The binder covers a largely helical patch on the Sll1388-like universal stress protein from Veneridae. A loop and the helices after it present a run of hydrophobic side chains, with polar and charged groups around the edges.

Target sequence: MAEGNAQRKVLIAMDGSKHATGAFEWFVKNMYKDSDTVIMVYCAESGDNLIQFSQLENPSVIPTMIAEHDKEVQKVLQTIDDIAKKHKVEHTVERLHQPAGESIVKAARDHKADIIVCGTRGLGVIRRTIMGSVSDYIVHHSHVPVLVCKLEDVTSE

Starting binder, an 88-residue minibinder: SLEERLEEIEEVLKKYVEEFKKRLEENGITKEEYEEFIKAQKEGLYFSEKIPKEKFKIISKIYYDFFDILYKNIVEPYKELIEELEKQ

Predicted complex (target, then binder):
């Protein structure tokens, strides 16, 4: 009767890393349903665009630092959109502002997401699992289920 | 003129920077604590062992309020002008 009419809302936290991309791809391969609405969110948290204390004494460069950050964000948003299109996933892409953990949990609440999907941590780690601070925040503060994907980059060595 | 627009940006920027510094001082946030917050943010951490947990949250709010104010009131409205400055 109501077998295919319920839509599940899946919020996927994308941070530009291979872990986040891998989490999205794992979800699509293993759990995604054609009736799902996928909300892909991105909040850039770090990089060279953090305002140092010394820059407060000579702040003229701060607006250009923020503008360069915005350009990097736009490139990531386009990449996220391209990834979802490649996998033929019905989606939206939303830019979130810092702080990332709080904003992701808030976005999940605002969109009434049924689940949050995220990766474990950043690039280049081959040791045992260490959860990044954003995913750690989400797990501790979300009131919806959180899927934390640990993928092939986590190998014994 | 271009020079007048740049002077407007610089005046507004100085105002927001001074307000930010004042908020840090009013909340007892030292330079060292601010720098530890920035280090934690580079590592993707929402905490630092060198800063009390509730104080870290206060620094975070003050910092991102400042970032958002600059983005909304300077970067976004003057985006084309700022991009031309980057080319020079």
């Amino acid at each position: 009767m109501a077998e295919g009419n319920a839509q599940r809302k899946v919020l996927i936290a994308m941070d530009g890393s291979k872990h986040a991309t891998g989490a999205f791809e794992w979800f699509v391969k293993n759990m995604y349903k054609d009736s799902d609405t996928v909300i892909m969110v991105y909040c850039a948290e770090s990089g060279d665009n953090l305002i140092q204390f010394s820059q407060l004494e000579n702040p003229s460069v701060i607006p250009t630092m923020i503008a360069e950050h915005d350009k990097e964000v736009q490139k990531v948003l386009q990449t996220i959109d391209d990834i979802a299109k490649k996998h033929k996933v019905e989606h939206t892409v939303e830019r979130l502002h810092q702080p990332a953990g709080e904003s992701i949990v808030k976005a999940a609440r605002d969109h009434k997401a049924d689940i949050i999907v995220c990766g474990t941590r950043g690039l280049g780690v081959i040791r045992r699992t260490i959860m990044g601070s954003v995913s750690d925040y989400i797990v501790h503060h979300s009131h919806v289920p959180v899927l934390v994907c640990k993928l092939e980059d986590v190998t014994s060595e | 003129s271009l020079e007048e627009r740049l002077e407007e940006i610089e005046e507004v920027l100085k105002k927001y920077v001074e307000e930010f510094k004042k908020r840090l001082e009013e909340n007892g946030i030292t330079k060292e604590e601010y720098e530890e917050f920035i280090k934690a943010q580079k590592e993707g951490l929402y905490f630092s062992e060198k800063i009390p947990k509730e104080k870290f949250k206060i620094i975070s709010k003050i910092y991102y309020d400042f970032f958002d104010i600059l983005y909304k009131n300077i970067v976004e409205p003057y985006k084309e002008l700022i991009e031309e400055l980057e080319k020079q």

The binder's first helix lies against target Leu56, Pro59 and Pro63, and its second meets Leu50, Ile51 and Phe53. The third stretches from target Leu50 to Ile66 and Asp70, while the fourth reaches Thr64 and Lys71. All structures and outcomes here come from a prediction model rather than measurement, so real binding may differ. Each variant is built on, and compared with, the best design so far, called the reference.

The first substitution is lysine 42 to asparagine, in the binder's second helix, where the lysine rests against target Leu50. The variant performs on a par with the reference in silico and is not kept. Asparagine still reaches Leu50, so this contact seems to need neither a long chain nor a positive charge.

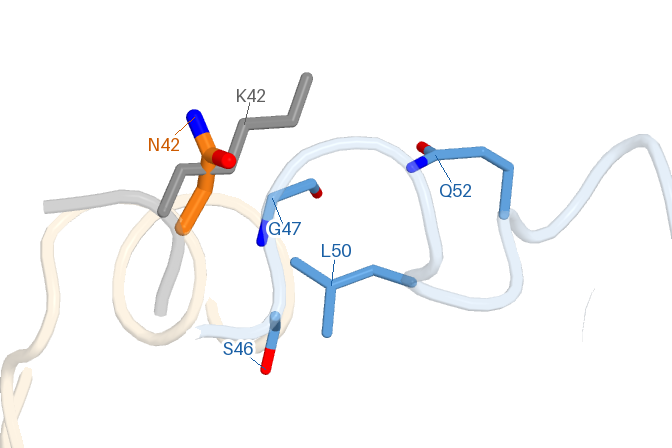
Lysine 42 to asparagine near target Ser46, Gly47, Leu50 and Gln52, with the old side chain gray, the new one orange and target residues blue. Throughout, dashed lines are the polar contacts of just the one model drawn; only those that persist from model to model count as bonds in the text.

In the third helix, phenylalanine 66 to isoleucine replaces a ring that touches target Ile51 and Leu56. In silico the result is about level, and phenylalanine stays. Isoleucine makes no lasting contact with the target; elsewhere, binder Tyr34 gains target Gln52 and binder Tyr46 loses target Tyr137. The ring's contacts appear dispensable, at least with another hydrophobic residue in its place.

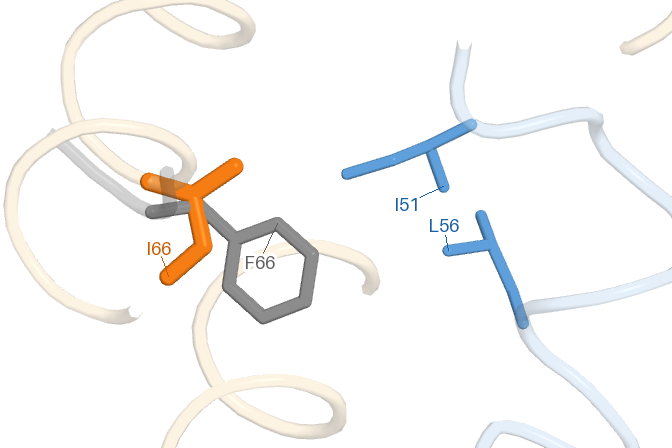
Phenylalanine 66 to isoleucine, with target Ile51 and Leu56.

Binder Tyr63, in the same helix, lies against target Leu50 and Ile51 and hydrogen-bonds to the Ile51 backbone. Changing tyrosine 63 to phenylalanine gives a variant that underperforms in silico and is set aside. The ring keeps both hydrophobic partners, but the hydrogen bond is gone, and new contacts from binder Glu35 to target Phe53 do not make up the difference. Since only the hydroxyl is removed, its bond is the likely missing piece.

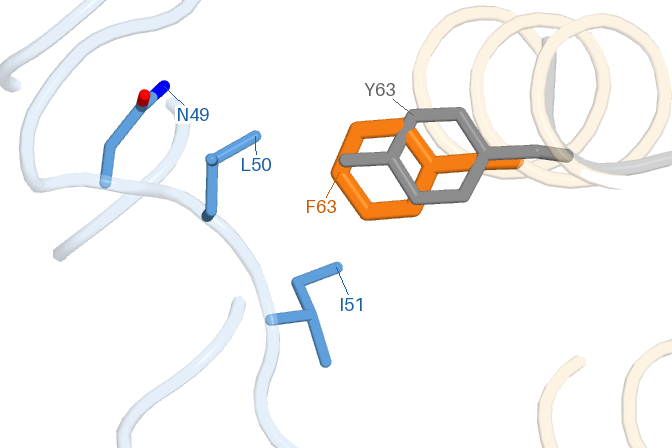
Tyrosine 63 to phenylalanine beside target Asn49, Leu50 and Ile51.

Tyrosine 46 to phenylalanine removes a hydroxyl from a binder loop residue that contacts target Ser133 and Tyr137. This variant matches the reference in silico, which remains unchanged. Phenylalanine keeps Ser133 and lets go of Tyr137, suggesting that neither the hydroxyl nor the Tyr137 contact contributes much.

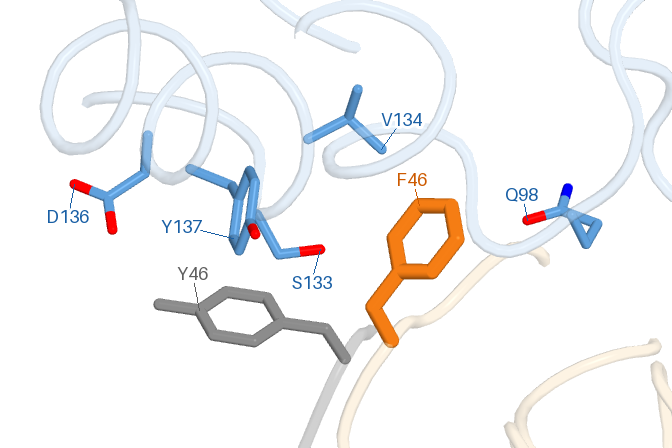
Tyrosine 46 to phenylalanine, with target Gln98, Ser133, Val134, Asp136 and Tyr137.

Next door in the loop, leucine 45 to valine shortens a side chain that only grazes target Ser133. The variant outperforms in silico and becomes the reference, so Val45 is carried forward. Valine has no consistent target contact, and binder Tyr46 and Glu83 lose target Tyr137 and Lys71, respectively. In the new reference, binder Tyr46 sits against target Gln98 and Pro99, binder Tyr64 hydrogen-bonds to target Ser46, and binder Tyr64 and Asp68 both engage target His97. The benefit may therefore be indirect, with the smaller, branched residue letting this side of the binder settle differently.

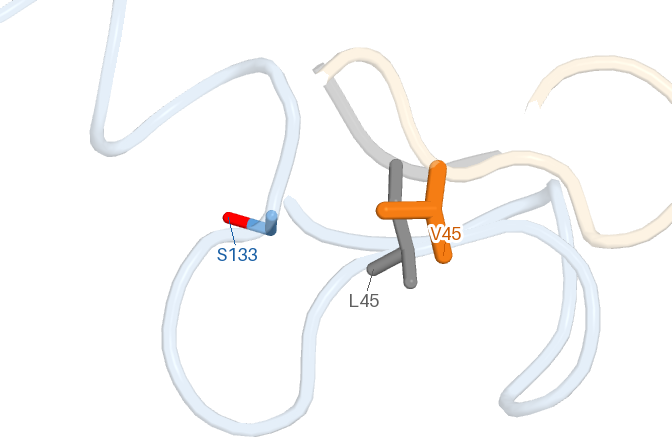
Leucine 45 to valine near target Ser133.

Tyrosine 63 to lysine puts a flexible, charged chain in place of the binder ring that contacts target Leu50 and bonds to the Ile51 backbone. It underperforms in silico and is dropped. The binder shifts on the target, with the lysine lying against target Asp48 and Asn49 and hydrogen-bonding to the Asp48 backbone. Binder Ile38 and Gln41 both come away from target Leu50. A hydrogen bond to a different site apparently cannot replace the tyrosine's hold on this loop.

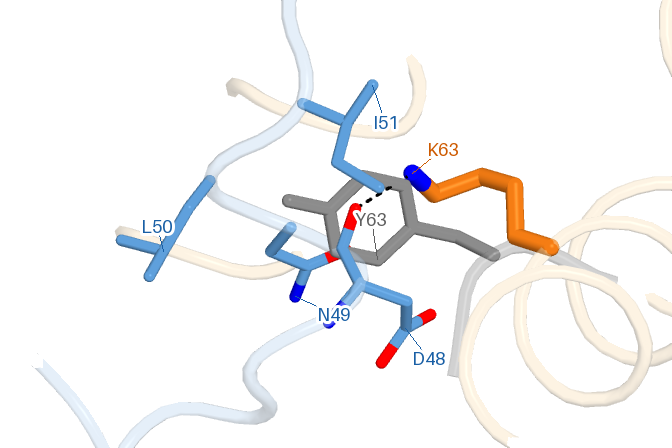
Tyrosine 63 to lysine, with target Asp48, Asn49, Leu50 and Ile51.

With tyrosine 46 to lysine, the binder loop gives up the ring that now rests on target Gln98 and Pro99. The reference is retained, as the variant underperforms in silico. Lysine touches target Tyr137 instead, and binder Tyr64 and Asp68 lose target His97. Given that phenylalanine is tolerated in the starting design, the aromatic ring is probably the useful feature at this position.

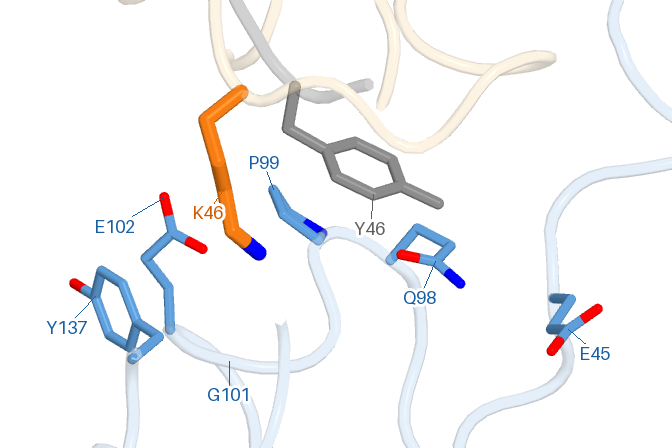
Tyrosine 46 to lysine among target Glu45, Gln98, Pro99, Gly101, Glu102 and Tyr137.

In the binder's second helix, Tyr34 hydrogen-bonds to the backbone of target Ile51 and leans on Gln52 and Phe53. The substitution of tyrosine 34 to isoleucine underperforms by a wide margin in silico and is discarded. Isoleucine retains only Phe53. More distant interactions also disappear, including the salt bridge from binder Lys21 to target Glu57 and the bond from binder Asp68 to target His97. The tyrosine likely anchors the binder, although this variant cannot separate the roles of its ring and hydroxyl.

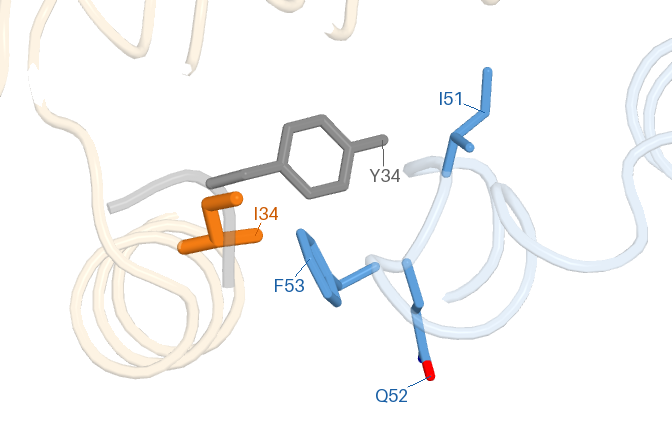
Tyrosine 34 to isoleucine, with target Ile51, Gln52 and Phe53.

Tyrosine 64 to alanine trims a third-helix side chain that hydrogen-bonds to target Ser46 and lies against His97. In silico the variant underperforms, so tyrosine stays. Alanine only brushes target Gln98 and Pro99, and binder Asp68 again loses its bond to target His97. Binder Tyr46 finds a hydrogen bond to the target Gly101 backbone, but a methyl group seems too small to stand in for a residue spanning two target loops.

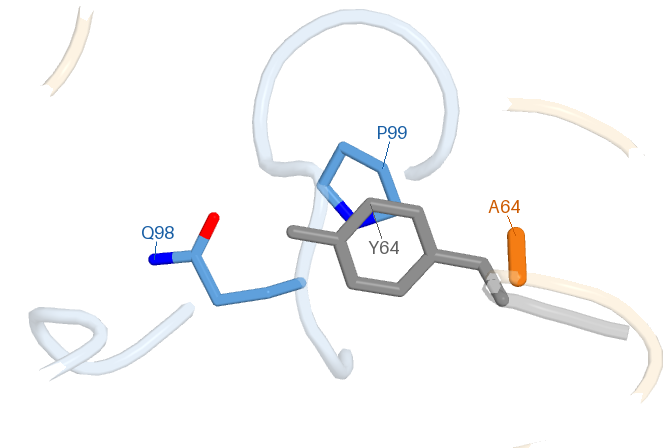
Tyrosine 64 to alanine near target Gln98 and Pro99, with the old binder superimposed on the new pose.

Further along that helix, leucine 70 to lysine places a charge where the binder meets target Ile66. The variant underperforms heavily in silico and is not adopted. Lysine finds no stable partner on the target. Binder Phe66 also loses target Ile51 and Leu56, and binder Val17 loses target Pro59. Because the Phe66 contacts alone appear expendable, the more likely cost is a charged group disturbing the hydrophobic middle of the interface.

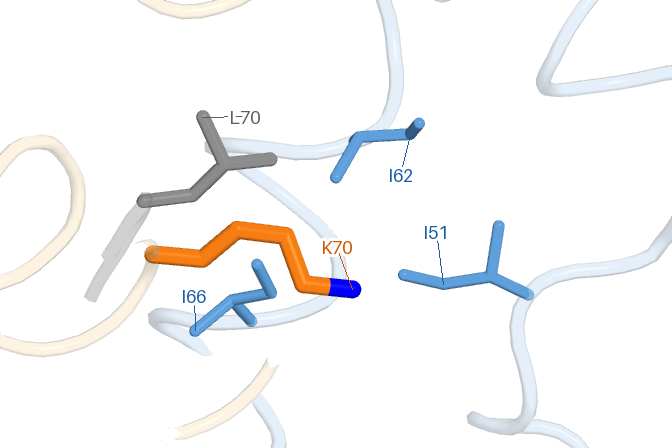
Leucine 70 to lysine, with target Ile51, Ile62 and Ile66.

Tyrosine 64 to glutamate offers a carboxylate in place of the binder side chain that links target Ser46 and His97. This variant underperforms in silico, leaving the reference in place. Glutamate holds neither partner, and binder Phe67 and Asp68 both part from target His97. Together with the alanine result, this suggests that the site favors tyrosine's reach and flat ring, which polarity alone does not supply.

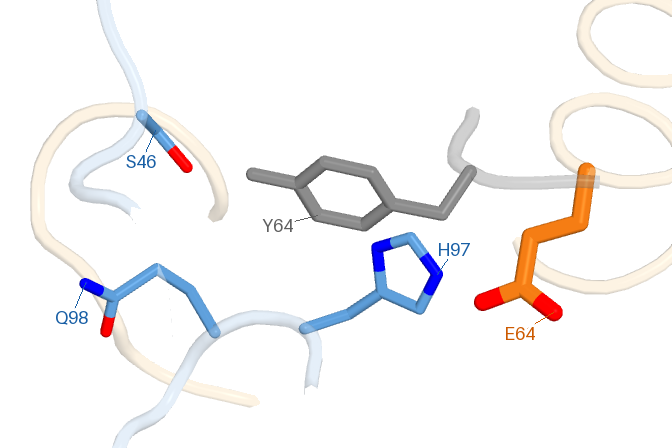
Tyrosine 64 to glutamate beside target Ser46, His97 and Gln98.

On the binder's fourth helix, glutamate 86 to glutamine neutralizes a residue that touches target Thr64 and forms a salt bridge with target Lys71. The two designs are comparable in silico, and glutamate is kept. Glutamine preserves the Thr64 contact without the salt bridge. That ion pair probably adds little, as is common at an interface rim where water competes for charges.

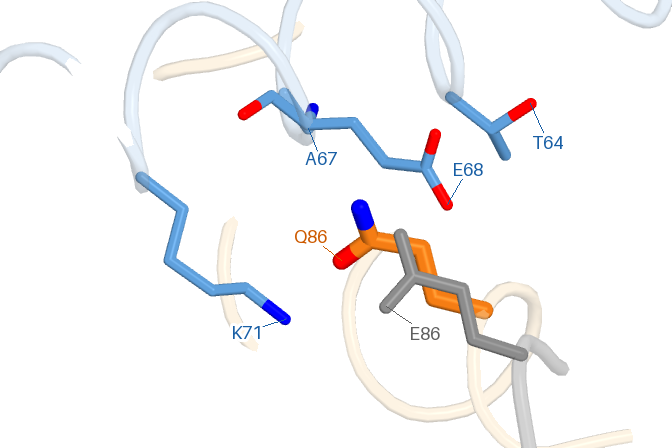
Glutamate 86 to glutamine, with target Thr64, Ala67, Glu68 and Lys71.

Tyrosine 63 to isoleucine tries a branched hydrocarbon where the binder contacts target Leu50 and Ile51 and bonds to the Ile51 backbone. In silico it underperforms sharply and is rejected. Isoleucine makes only glancing contact with target Asp48, while binder Ile38 and Gln41 lose target Leu50. All three replacements at this position forfeit the Ile51 hydrogen bond. Isoleucine also lacks the reach of phenylalanine or lysine, which may explain its larger penalty.

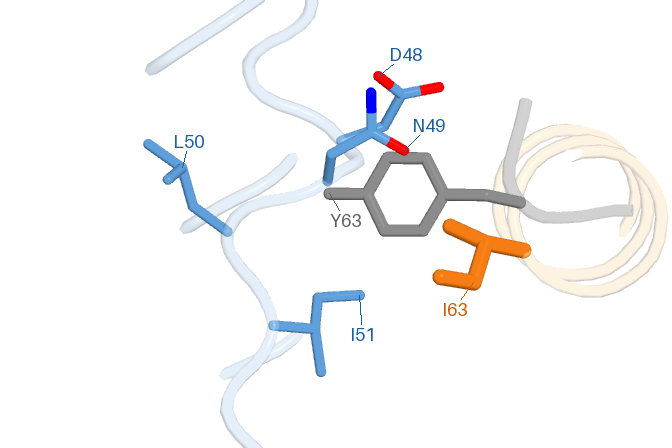
Tyrosine 63 to isoleucine near target Asp48, Asn49, Leu50 and Ile51.

Lysine 42 to tyrosine brings a ring to the second-helix position that borders target Leu50. The variant underperforms in silico, and lysine remains. Tyrosine keeps Leu50 and adds target Gly47, so lost contacts do not explain the result. Since the smaller asparagine is tolerated, a bulky ring may simply fit poorly against this loop.

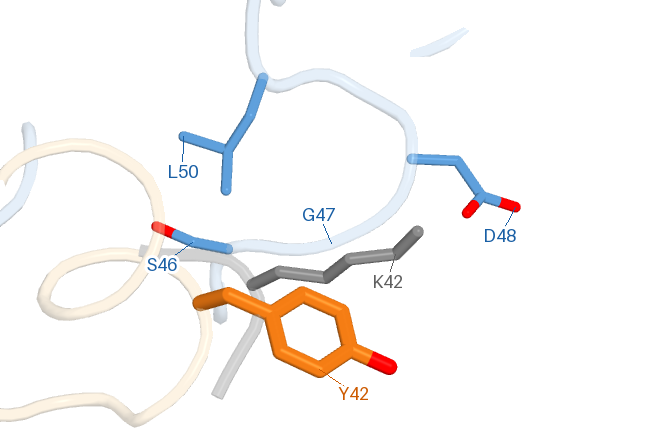
Lysine 42 to tyrosine, with target Ser46, Gly47, Asp48 and Leu50.

Glutamate 35 to arginine reverses the charge of a second-helix residue that just skims target Phe53. Performance in silico is essentially unchanged, and the substitution is not carried forward. Arginine forms no persistent target contact, consistent with a peripheral position where the sign of the charge matters little.

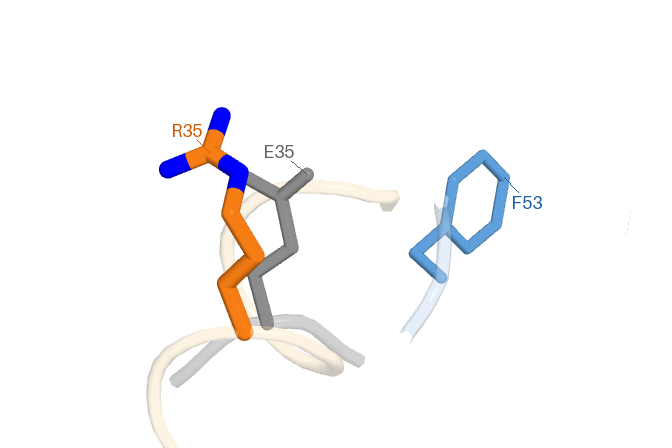
Glutamate 35 to arginine near target Phe53.

In the binder's third helix, tyrosine 71 to leucine replaces a ring lying against target Ile66 and Asp70. The variant outperforms in silico and takes over as the reference. Leucine touches the same residues, so the contacts alone do not account for the gain. A compact aliphatic side chain may sit more comfortably against the target helix.

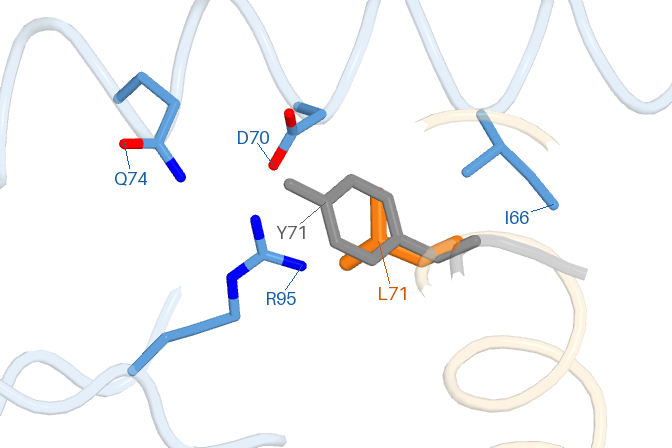
Tyrosine 71 to leucine, with target Ile66, Asp70, Gln74 and Arg95.

The best design overall carries leucine 45 to valine and tyrosine 71 to leucine. It outperforms the starting binder by a large margin in silico, and its interface is predicted with confidence.

Final binder: SLEERLEEIEEVLKKYVEEFKKRLEENGITKEEYEEFIKAQKEGVYFSEKIPKEKFKIISKIYYDFFDILLKNIVEPYKELIEELEKQ

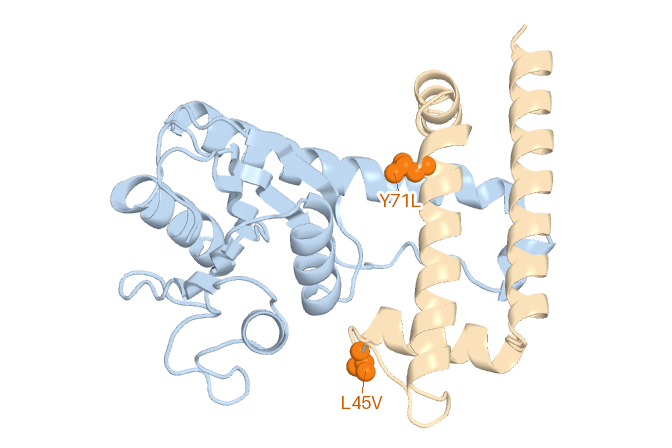
The whole final complex, with the target pale blue, the binder pale orange and the side chains that differ from the start as orange spheres.

For this target, the predictions favor tyrosines at binder positions 34 and 63, each hydrogen-bonding to the backbone of target Ile51 while its ring covers neighboring side chains. They also favor leucine at binder positions 70 and 71, against target Ile66. Toward target Ser46 and His97 to Pro99, the preferred binder residues are tyrosine at 64 and an aromatic ring at 46, with valine rather than leucine at 45. Binder positions 35, 66 and 86 tolerate the substitutions tried, as does 42 with asparagine.

The changes predicted to weaken binding are removing the hydroxyl at binder position 63, replacing the rings at 34, 46, 63 or 64 with small, aliphatic or charged side chains, adding a bulky ring at 42, and putting a charge into the hydrophobic center at 70.